Biochemist: The target is a YopX protein domain-containing protein from Paenibacillaceae: MKREIKFRAWDSETKEMSYDFLSKNWLKVSIESPYVEIMQYTGVHDDTDEQAELYDGDIAEVEYEGQKHICKVQYCGSGYMFVADSLPDGYLWFSEFIEFDRKYCWAEGTKKLGNIYEHPHLLEVESK

The starting design is an 82-residue minibinder: GPSSELTIDEIAEIMKRVVERLVEEFEIDDEEEVEEVYEELEEAKEDDDYEAIFLSAAQFADDVSDDGLKIFLSILSEVLSQ

The predicted pose of the binder on its target:
Amino acid sequence: MKREIKFRAWDSETKEMSYDFLSKNWLKVSIESPYVEIMQYTGVHDDTDEQAELYDGDIAEVEYEGQKHICKVQYCGSGYMFVADSLPDGYLWFSEFIEFDRKYCWAEGTKKLGNIYEHPHLLEVESK
Amino acid sequence: GPSSELTIDEIAEIMKRVVERLVEEFEIDDEEEVEEVYEELEEAKEDDDYEAIFLSAAQFADDVSDDGLKIFLSILSEVLSQ
Repeated sequence: MKREIKFRAWDSETKEMSYDFLSKNWLKVSIESPYVEIMQYTGVHDDTDEQAELYDGDIAEVEYEGQKHICKVQYCGSGYMFVADSLPDGYLWFSEFIEFDRKYCWAEGTKKLGNIYEHPHLLEVESK
Repeated sequence: GPSSELTIDEIAEIMKRVVERLVEEFEIDDEEEVEEVYEELEEAKEDDDYEAIFLSAAQFADDVSDDGLKIFLSILSEVLSQ
């Protein structure tokens, strides 16, 4: 099954996330902007009835070994992972969660909560 | 400013440069595959299809490597900063 290729863009000047930023007007005006961050769709949905799409930079609740962790979705040179200080090694690879059928690929036991740009407070933890 | 507004021709040229960089980065020697993506970019430009220009280059990157889309975004950023 070939995953859908798509992106979203965050504009730190306007404080807006766009999932359809490939429109003519955006590409003409904003593609060169130093305030724009483009993020890849991971190809993976969360494990909810809404089947939310997980993007690079999303924040997700991840069930692991009977506990729930608030994780950032992050790319490392060999794939996407869930990153959280509460995890034993600080991260878990998407490959540990992946399930699929003929239409969808999803990460079992996960729920999208937001993203690091619109919801940065979801990752705030007591600092040492 | 208004002088930074890009035309379809300029966006197509940016994506052609991105494809060139991908070909070099991955040492791609499949001439038919490379010619095909350039043809897709030219068709999208002729159709005034901004989304197709972007996604044709992204699809090419995805086809050549598991890391391709990340490298695509990195190369795009470098090309745009020139």

Where does it sit?

Structural biologist: All the structures and binding outcomes here come from computation, not measurement. Binder helices 3 and 4 cover a hydrophobic patch formed by the target's Ile5, Phe7, Leu22, Leu27, Ile31 and Ile38, bordered by its Lys2, Arg3, Tyr75 and Tyr80. The binder's opening loop and helix 1 meet the target around Lys28.

Biochemist: Call the best binder so far the template. What happens with Tyr50→Gly, in helix 3?

Structural biologist: Predicted affinity is essentially unchanged, so the template stays. Tyrosine lies against the target's Lys24, Leu27 and Lys28, while glycine only grazes Leu27. The ring apparently contributes less than its contacts suggest.

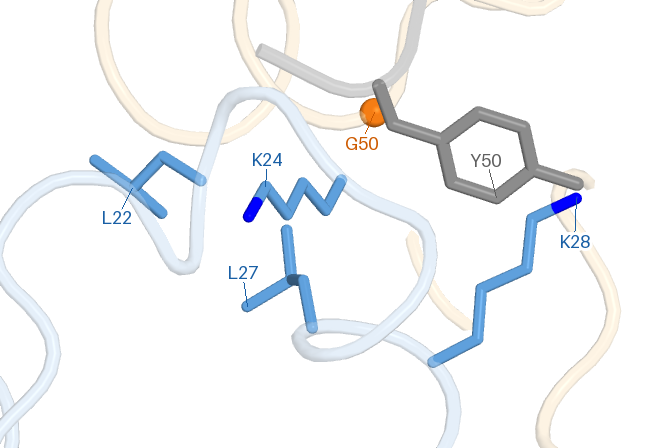
Tyr50→Gly, with the old side chain in gray, the new residue in orange and target Leu22, Lys24, Leu27 and Lys28 in blue. In every panel, a dashed line is a polar contact in that particular model; the description keeps to bonds found in a majority of the models.

Biochemist: And Asp48→Tyr, in the preceding loop?

Structural biologist: It scores below the template. Aspartate forms a salt bridge with target Lys24, whereas uncharged tyrosine finds no lasting partner. The backbone hydrogen bond between binder Leu6 and target Lys28 also goes, and either loss could matter.

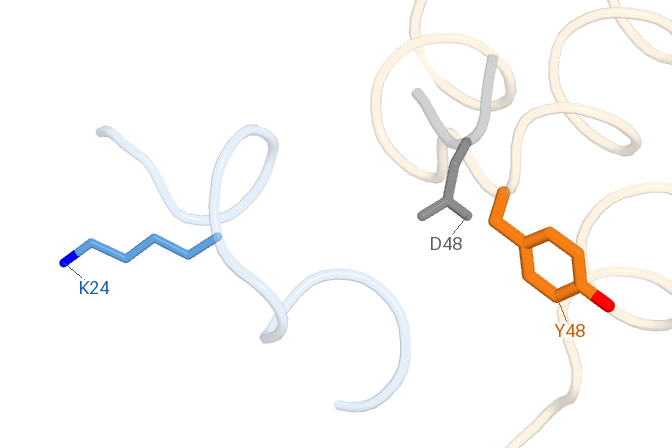
Asp48→Tyr beside target Lys24.

Biochemist: What about Ile11→Asn/Lys70→Phe, in helices 1 and 4?

Structural biologist: Predicted affinity increases, and this becomes the template. Ile11 rests against target Leu27 and Lys28; asparagine touches Trp26 and Leu27, and its amide adds hydrogen bonds to Asn25 and the Leu27 backbone. Phe70 gives up lysine's salt bridge with target Asp56 and contact with Tyr80, but stays against Tyr75. Binder Leu6 also moves its backbone hydrogen bond to target Asn25. Either the polar bonds or the aromatic packing could be responsible.

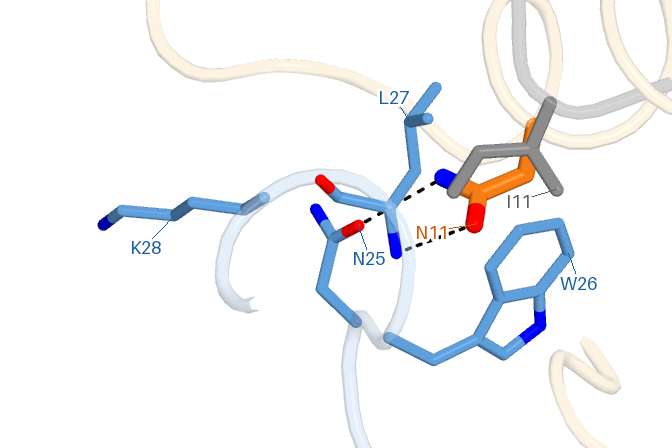
Ile11→Asn with target Asn25, Trp26, Leu27 and Lys28.

Biochemist: How does the loop substitution Asp66→Thr fare?

Structural biologist: It scores level with the template and is not kept. Both residues merely brush target Tyr75, so the charge here seems unimportant.

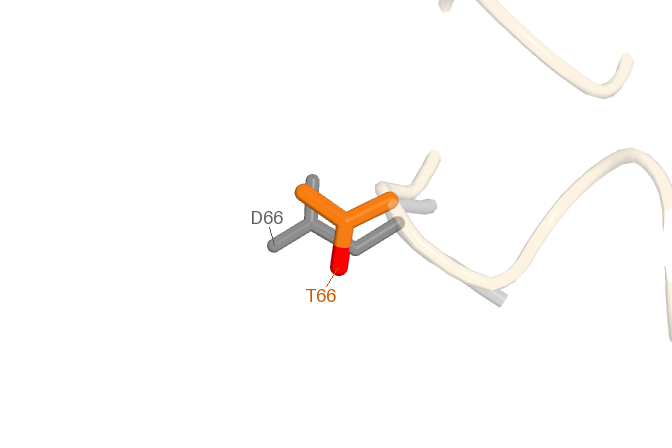
Asp66→Thr, with no target residue near enough to draw.

Biochemist: And Glu5→Arg/Asn11→Gln/Asp62→Glu together?

Structural biologist: Predicted affinity decreases sharply, and the binder shifts. Arg5 trades a salt bridge with target Lys28 for a hydrogen bond to the Asn25 backbone. Gln11 loses asparagine's hydrogen bonds, and Glu62, in helix 3, keeps target Ile5 but loses the salt bridge to Arg3. An extra methylene may misplace each of those two polar groups, though this step cannot apportion the blame.

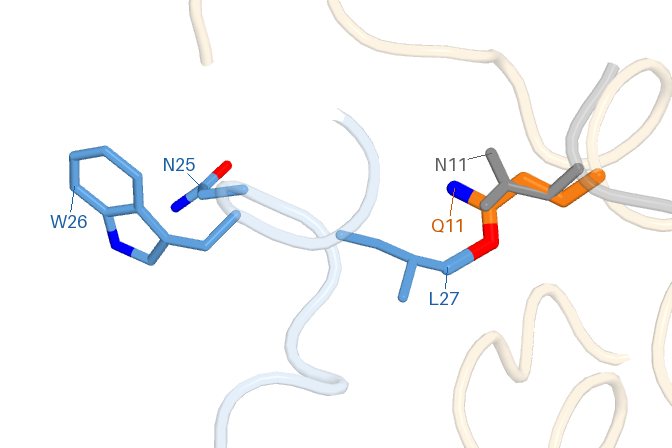
Asn11→Gln with target Asn25, Trp26 and Leu27.

Biochemist: What does Leu76→Val do in helix 4?

Structural biologist: It is predicted to stabilize the complex and is carried forward. Leucine hardly reaches target Ile38, whereas valine settles against Ile31. Binder Glu51, Phe54 and Leu80 gain contacts with target Ser23, Leu27 and Lys28, respectively, although Asn11 loses its hold on target Trp26 and the Leu27 backbone. The smaller hydrophobic side chain may let the helices seat better.

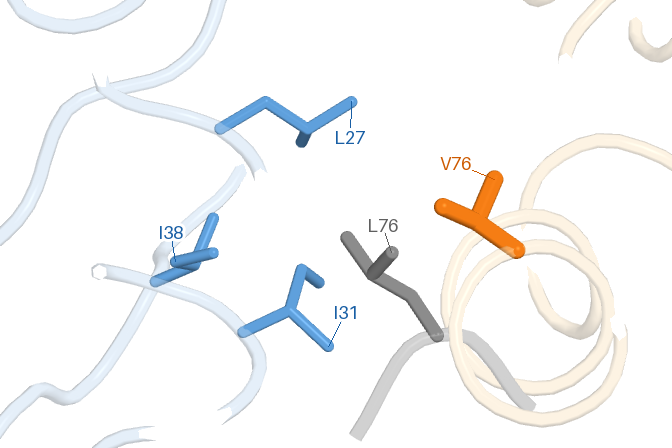
Leu76→Val with target Leu27, Ile31 and Ile38.

Biochemist: And Ala58→Leu, in helix 3?

Structural biologist: That scores far below the template. Alanine sits just within reach of target Ile5 and Phe7, and with leucine the binder cannot be placed reliably. There is probably too little room for a larger side chain, even a hydrophobic one.

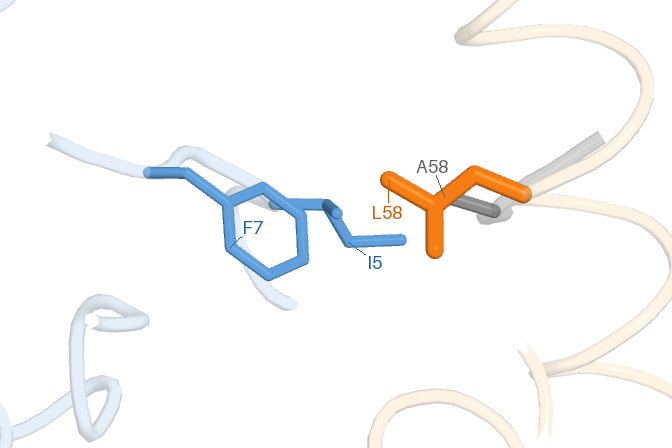
Ala58→Leu with target Ile5 and Phe7.

Biochemist: What comes of Glu51→Leu/Phe54→Trp/Leu69→Val?

Structural biologist: A large decrease in predicted affinity. In helix 3, Leu51 still meets target Leu22 and Ser23, but Trp54 loses Phe7. In helix 4, Val69 exchanges target Ile5 for Phe7. Binder Leu55 and Leu73 also come away from target Phe7 and Ile38, respectively, suggesting that the combination disturbs the central hydrophobic fit.

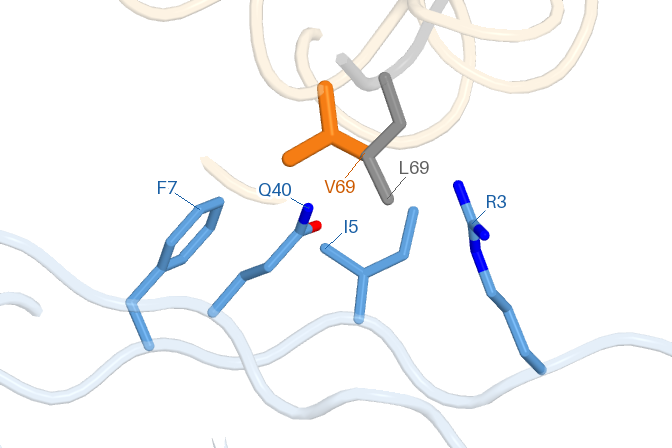
Leu69→Val with target Arg3, Ile5, Phe7 and Gln40.

Biochemist: How about Tyr50→Phe/Ala58→Glu/Leu80→Arg?

Structural biologist: This is predicted to destabilize the complex greatly. In the template, Tyr50 touches target Asn25, and Leu80, in helix 4, meets target Lys28 and Ile31. The variant has no dependable binding geometry, so its contacts are unknown. Placing charges against hydrophobic surface is a plausible cause, as is crowding at position 58 again.

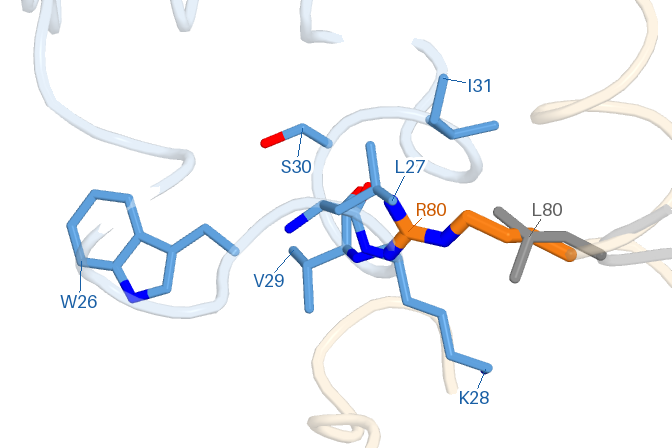
Leu80→Arg, overlaid on the template's pose, with target Trp26 through Ile31.

Biochemist: And the step Asp67→Glu/Phe70→Arg/Leu73→Lys?

Structural biologist: It scores far below the template, with the binder displaced. Loop position 67 has no stable partner either way. Arg70 abandons target Tyr75 and Tyr80, while Lys73 leaves target Phe7 and Ile38 for Ile31 and a hydrogen bond to the Val36 backbone. This face of helix 4 seems poorly suited to these charged replacements.

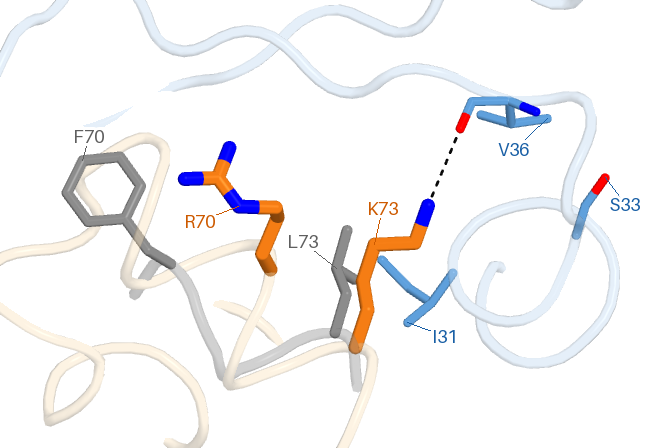
Leu73→Lys/Phe70→Arg, with the old binder overlaid on the new pose, near target Ile31, Ser33 and Val36.

Biochemist: What does Glu5→Met/Phe70→Met give?

Structural biologist: About the same predicted affinity, so the template stands. Met5 leans on target Asn25, which glutamate only skims. Met70 retains target Tyr75 but not Tyr80, and binder Leu73 loses target Ile38. A flexible nonpolar residue may suffice at 70, or gains and losses may cancel.

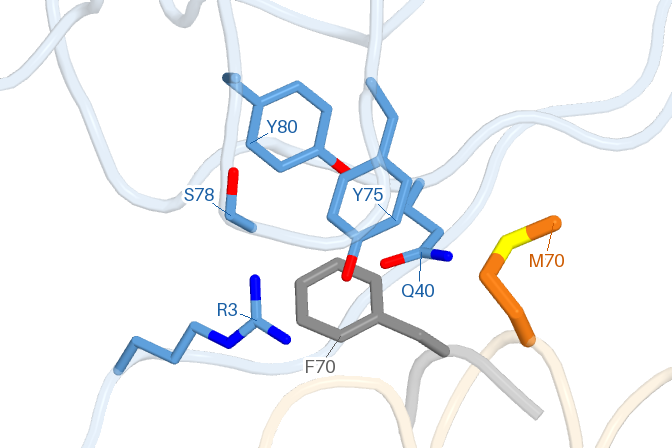
Phe70→Met with target Arg3, Gln40, Tyr75, Ser78 and Tyr80.

Biochemist: And Glu5→Trp alone?

Structural biologist: Predicted affinity decreases steeply. Tryptophan makes only glancing contact with target Asn25 and Val29. Binder Glu51, Leu69 and Leu80 lose target Ser23, Gln40 and Lys28, respectively, although Phe54 and Leu55 gain some packing. The bulky ring may unsettle the wider interface without finding a pocket of its own.

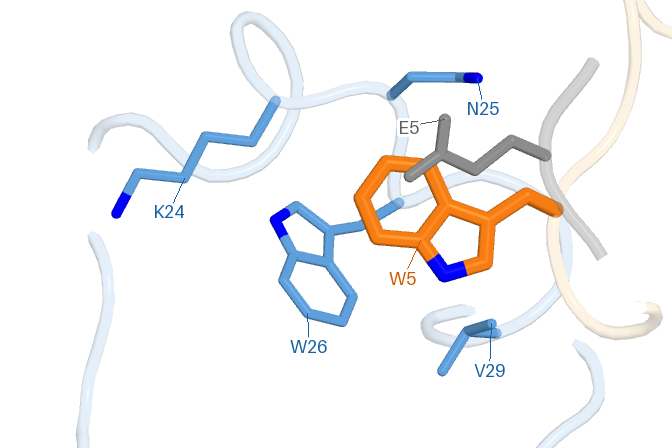
Glu5→Trp with target Lys24, Asn25, Trp26 and Val29.

Biochemist: Where does Glu51→Arg/Phe54→Val land?

Structural biologist: It scores far below the template. Both positions retain only target Leu22: Arg51 loses Ser23, and Val54 loses Phe7 and Leu27. Valine may be too short to span the patch, but the charge reversal at 51 could also be costly.

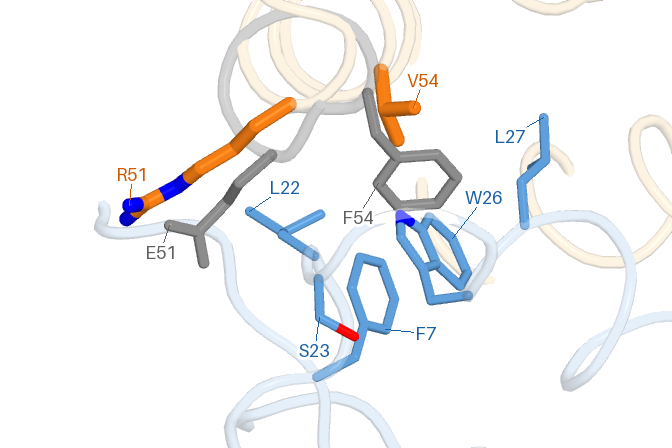
Phe54→Val/Glu51→Arg with target Phe7, Leu22, Ser23, Trp26 and Leu27.

Biochemist: What about Asp62→Thr?

Structural biologist: The substitution is predicted to destabilize the complex. Threonine preserves the contact with target Ile5 but cannot form the salt bridge to Arg3, and binder Leu69 slips from target Ile5 to Phe7. Since glutamate also loses that bridge in the earlier combination, both charge and reach probably count.

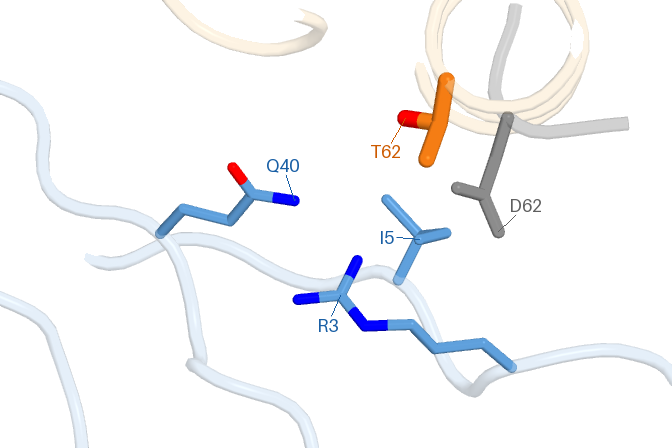
Asp62→Thr with target Arg3, Ile5 and Gln40.

Biochemist: And Met15→His/Val64→His/Asp67→Glu?

Structural biologist: This scores above the template and replaces it. Glu67 lies against target Tyr75, where aspartate has no persistent contact, and binder Leu69 adds target Phe7. His15, in helix 1, only grazes target Leu27, as methionine does, and neither residue at 64, in helix 3, engages the target. Glutamate's longer reach may help, but no variant tests it alone.

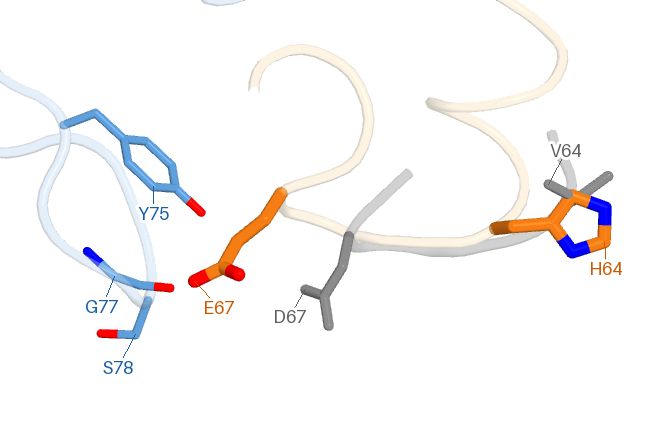
Asp67→Glu/Val64→His with target Tyr75, Gly77 and Ser78.

Biochemist: How does Asp63→Asn, in helix 3, compare?

Structural biologist: Predicted affinity holds steady, and Asp63 stays. The neutral amide gives up a salt bridge with target Lys2 and scarcely contacts it. This ion pair appears dispensable, unlike its neighbor at binder position 62.

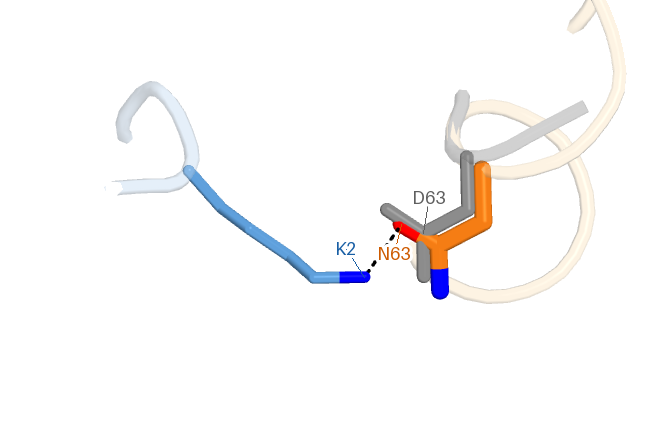
Asp63→Asn beside target Lys2.

Biochemist: What happens with Glu5→Asp/Phe54→Ile?

Structural biologist: It scores on a par with the template and is not adopted. In this template, Glu5 contacts target Trp26 and Val29 and hydrogen-bonds to the Val29 backbone; the shorter aspartate just brushes Asn25. Ile54 keeps target Leu22 and Leu27 but loses Phe7. So losing Phe7 alone seems insufficient to explain the Trp54 and Val54 variants, both of which also replace Glu51.

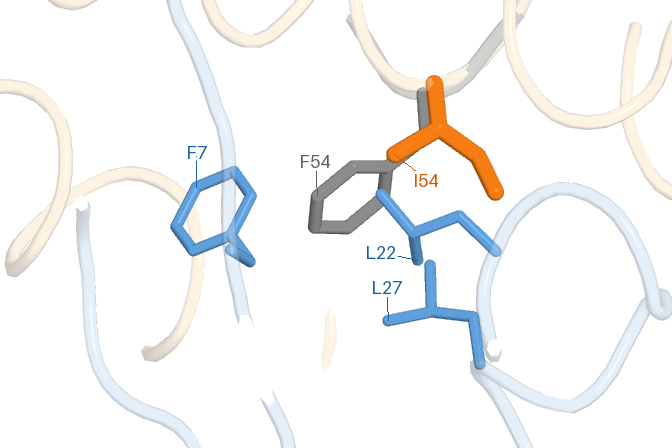
Phe54→Ile with target Phe7, Leu22 and Leu27.

Biochemist: And Ser4→Lys, in the opening loop?

Structural biologist: There is no appreciable change in predicted affinity, and serine remains. Either side chain sits at the fringe of the site, hardly meeting target Lys28.

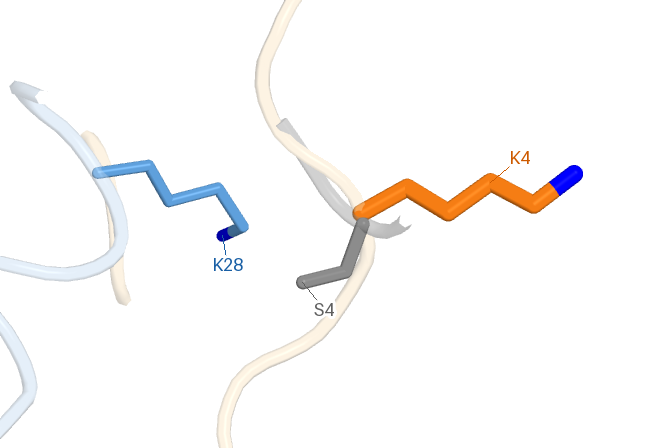
Ser4→Lys beside target Lys28.

Biochemist: What does His15→Ile do?

Structural biologist: It is predicted to destabilize the complex severely. Where histidine skims target Leu27, isoleucine rests on Trp26. Binder Leu55 gains target Leu22, while Glu67 loses target Tyr75. Those contacts do not readily explain so large a drop.

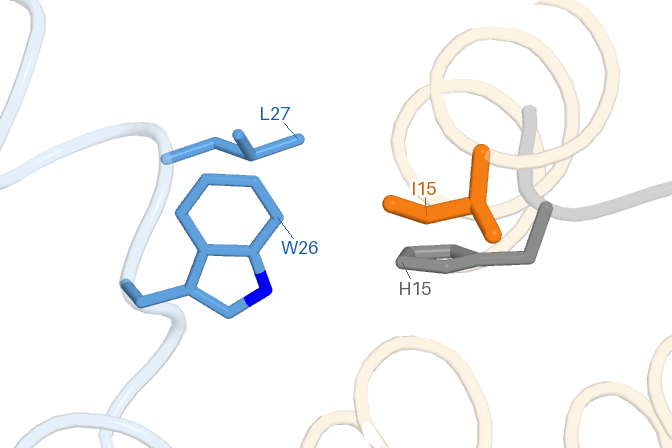
His15→Ile with target Trp26 and Leu27.

Biochemist: Which design is best overall?

Structural biologist: The one carrying Ile11→Asn/Met15→His/Val64→His/Asp67→Glu/Lys70→Phe/Leu76→Val. It scores far above the start, with a confidently predicted interface: GPSSELTIDENAEIHKRVVERLVEEFEIDDEEEVEEVYEELEEAKEDDDYEAIFLSAAQFADDHSDEGLFIFLSIVSEVLSQ

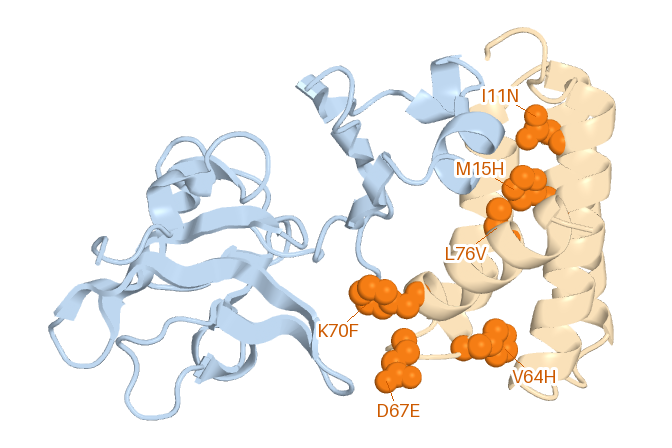
The final complex, with the target in pale blue, the binder in pale orange and side chains that differ from the start as orange spheres.

Biochemist: So what does this target want from a binder?

Structural biologist: The predictions favor a closely fitted hydrophobic face, with binder Phe54, Leu55, Ala58, Leu69 and Leu73 around target Phe7, and Val76 and Leu80 on target Ile31. Size matters: single substitutions favor alanine over leucine at 58 and valine over leucine at 76. Isoleucine appears tolerable at 54.

Around that core, they favor Asp62 paired with target Arg3, and histidine over isoleucine at 15. With less certainty, because the evidence comes from combinations, they favor Asn11 hydrogen-bonded to target Asn25, Glu51 beside target Leu22 and Ser23, and Glu67 with a nonpolar residue at 70 against target Tyr75. Binder positions 4, 50, 63 and 66 each tolerate a single substitution.

The predictions argue against tryptophan at 5, tyrosine in place of Asp48 and bulk at 58, and probably against new charges on the hydrophobic face at 58, 70, 73 or 80.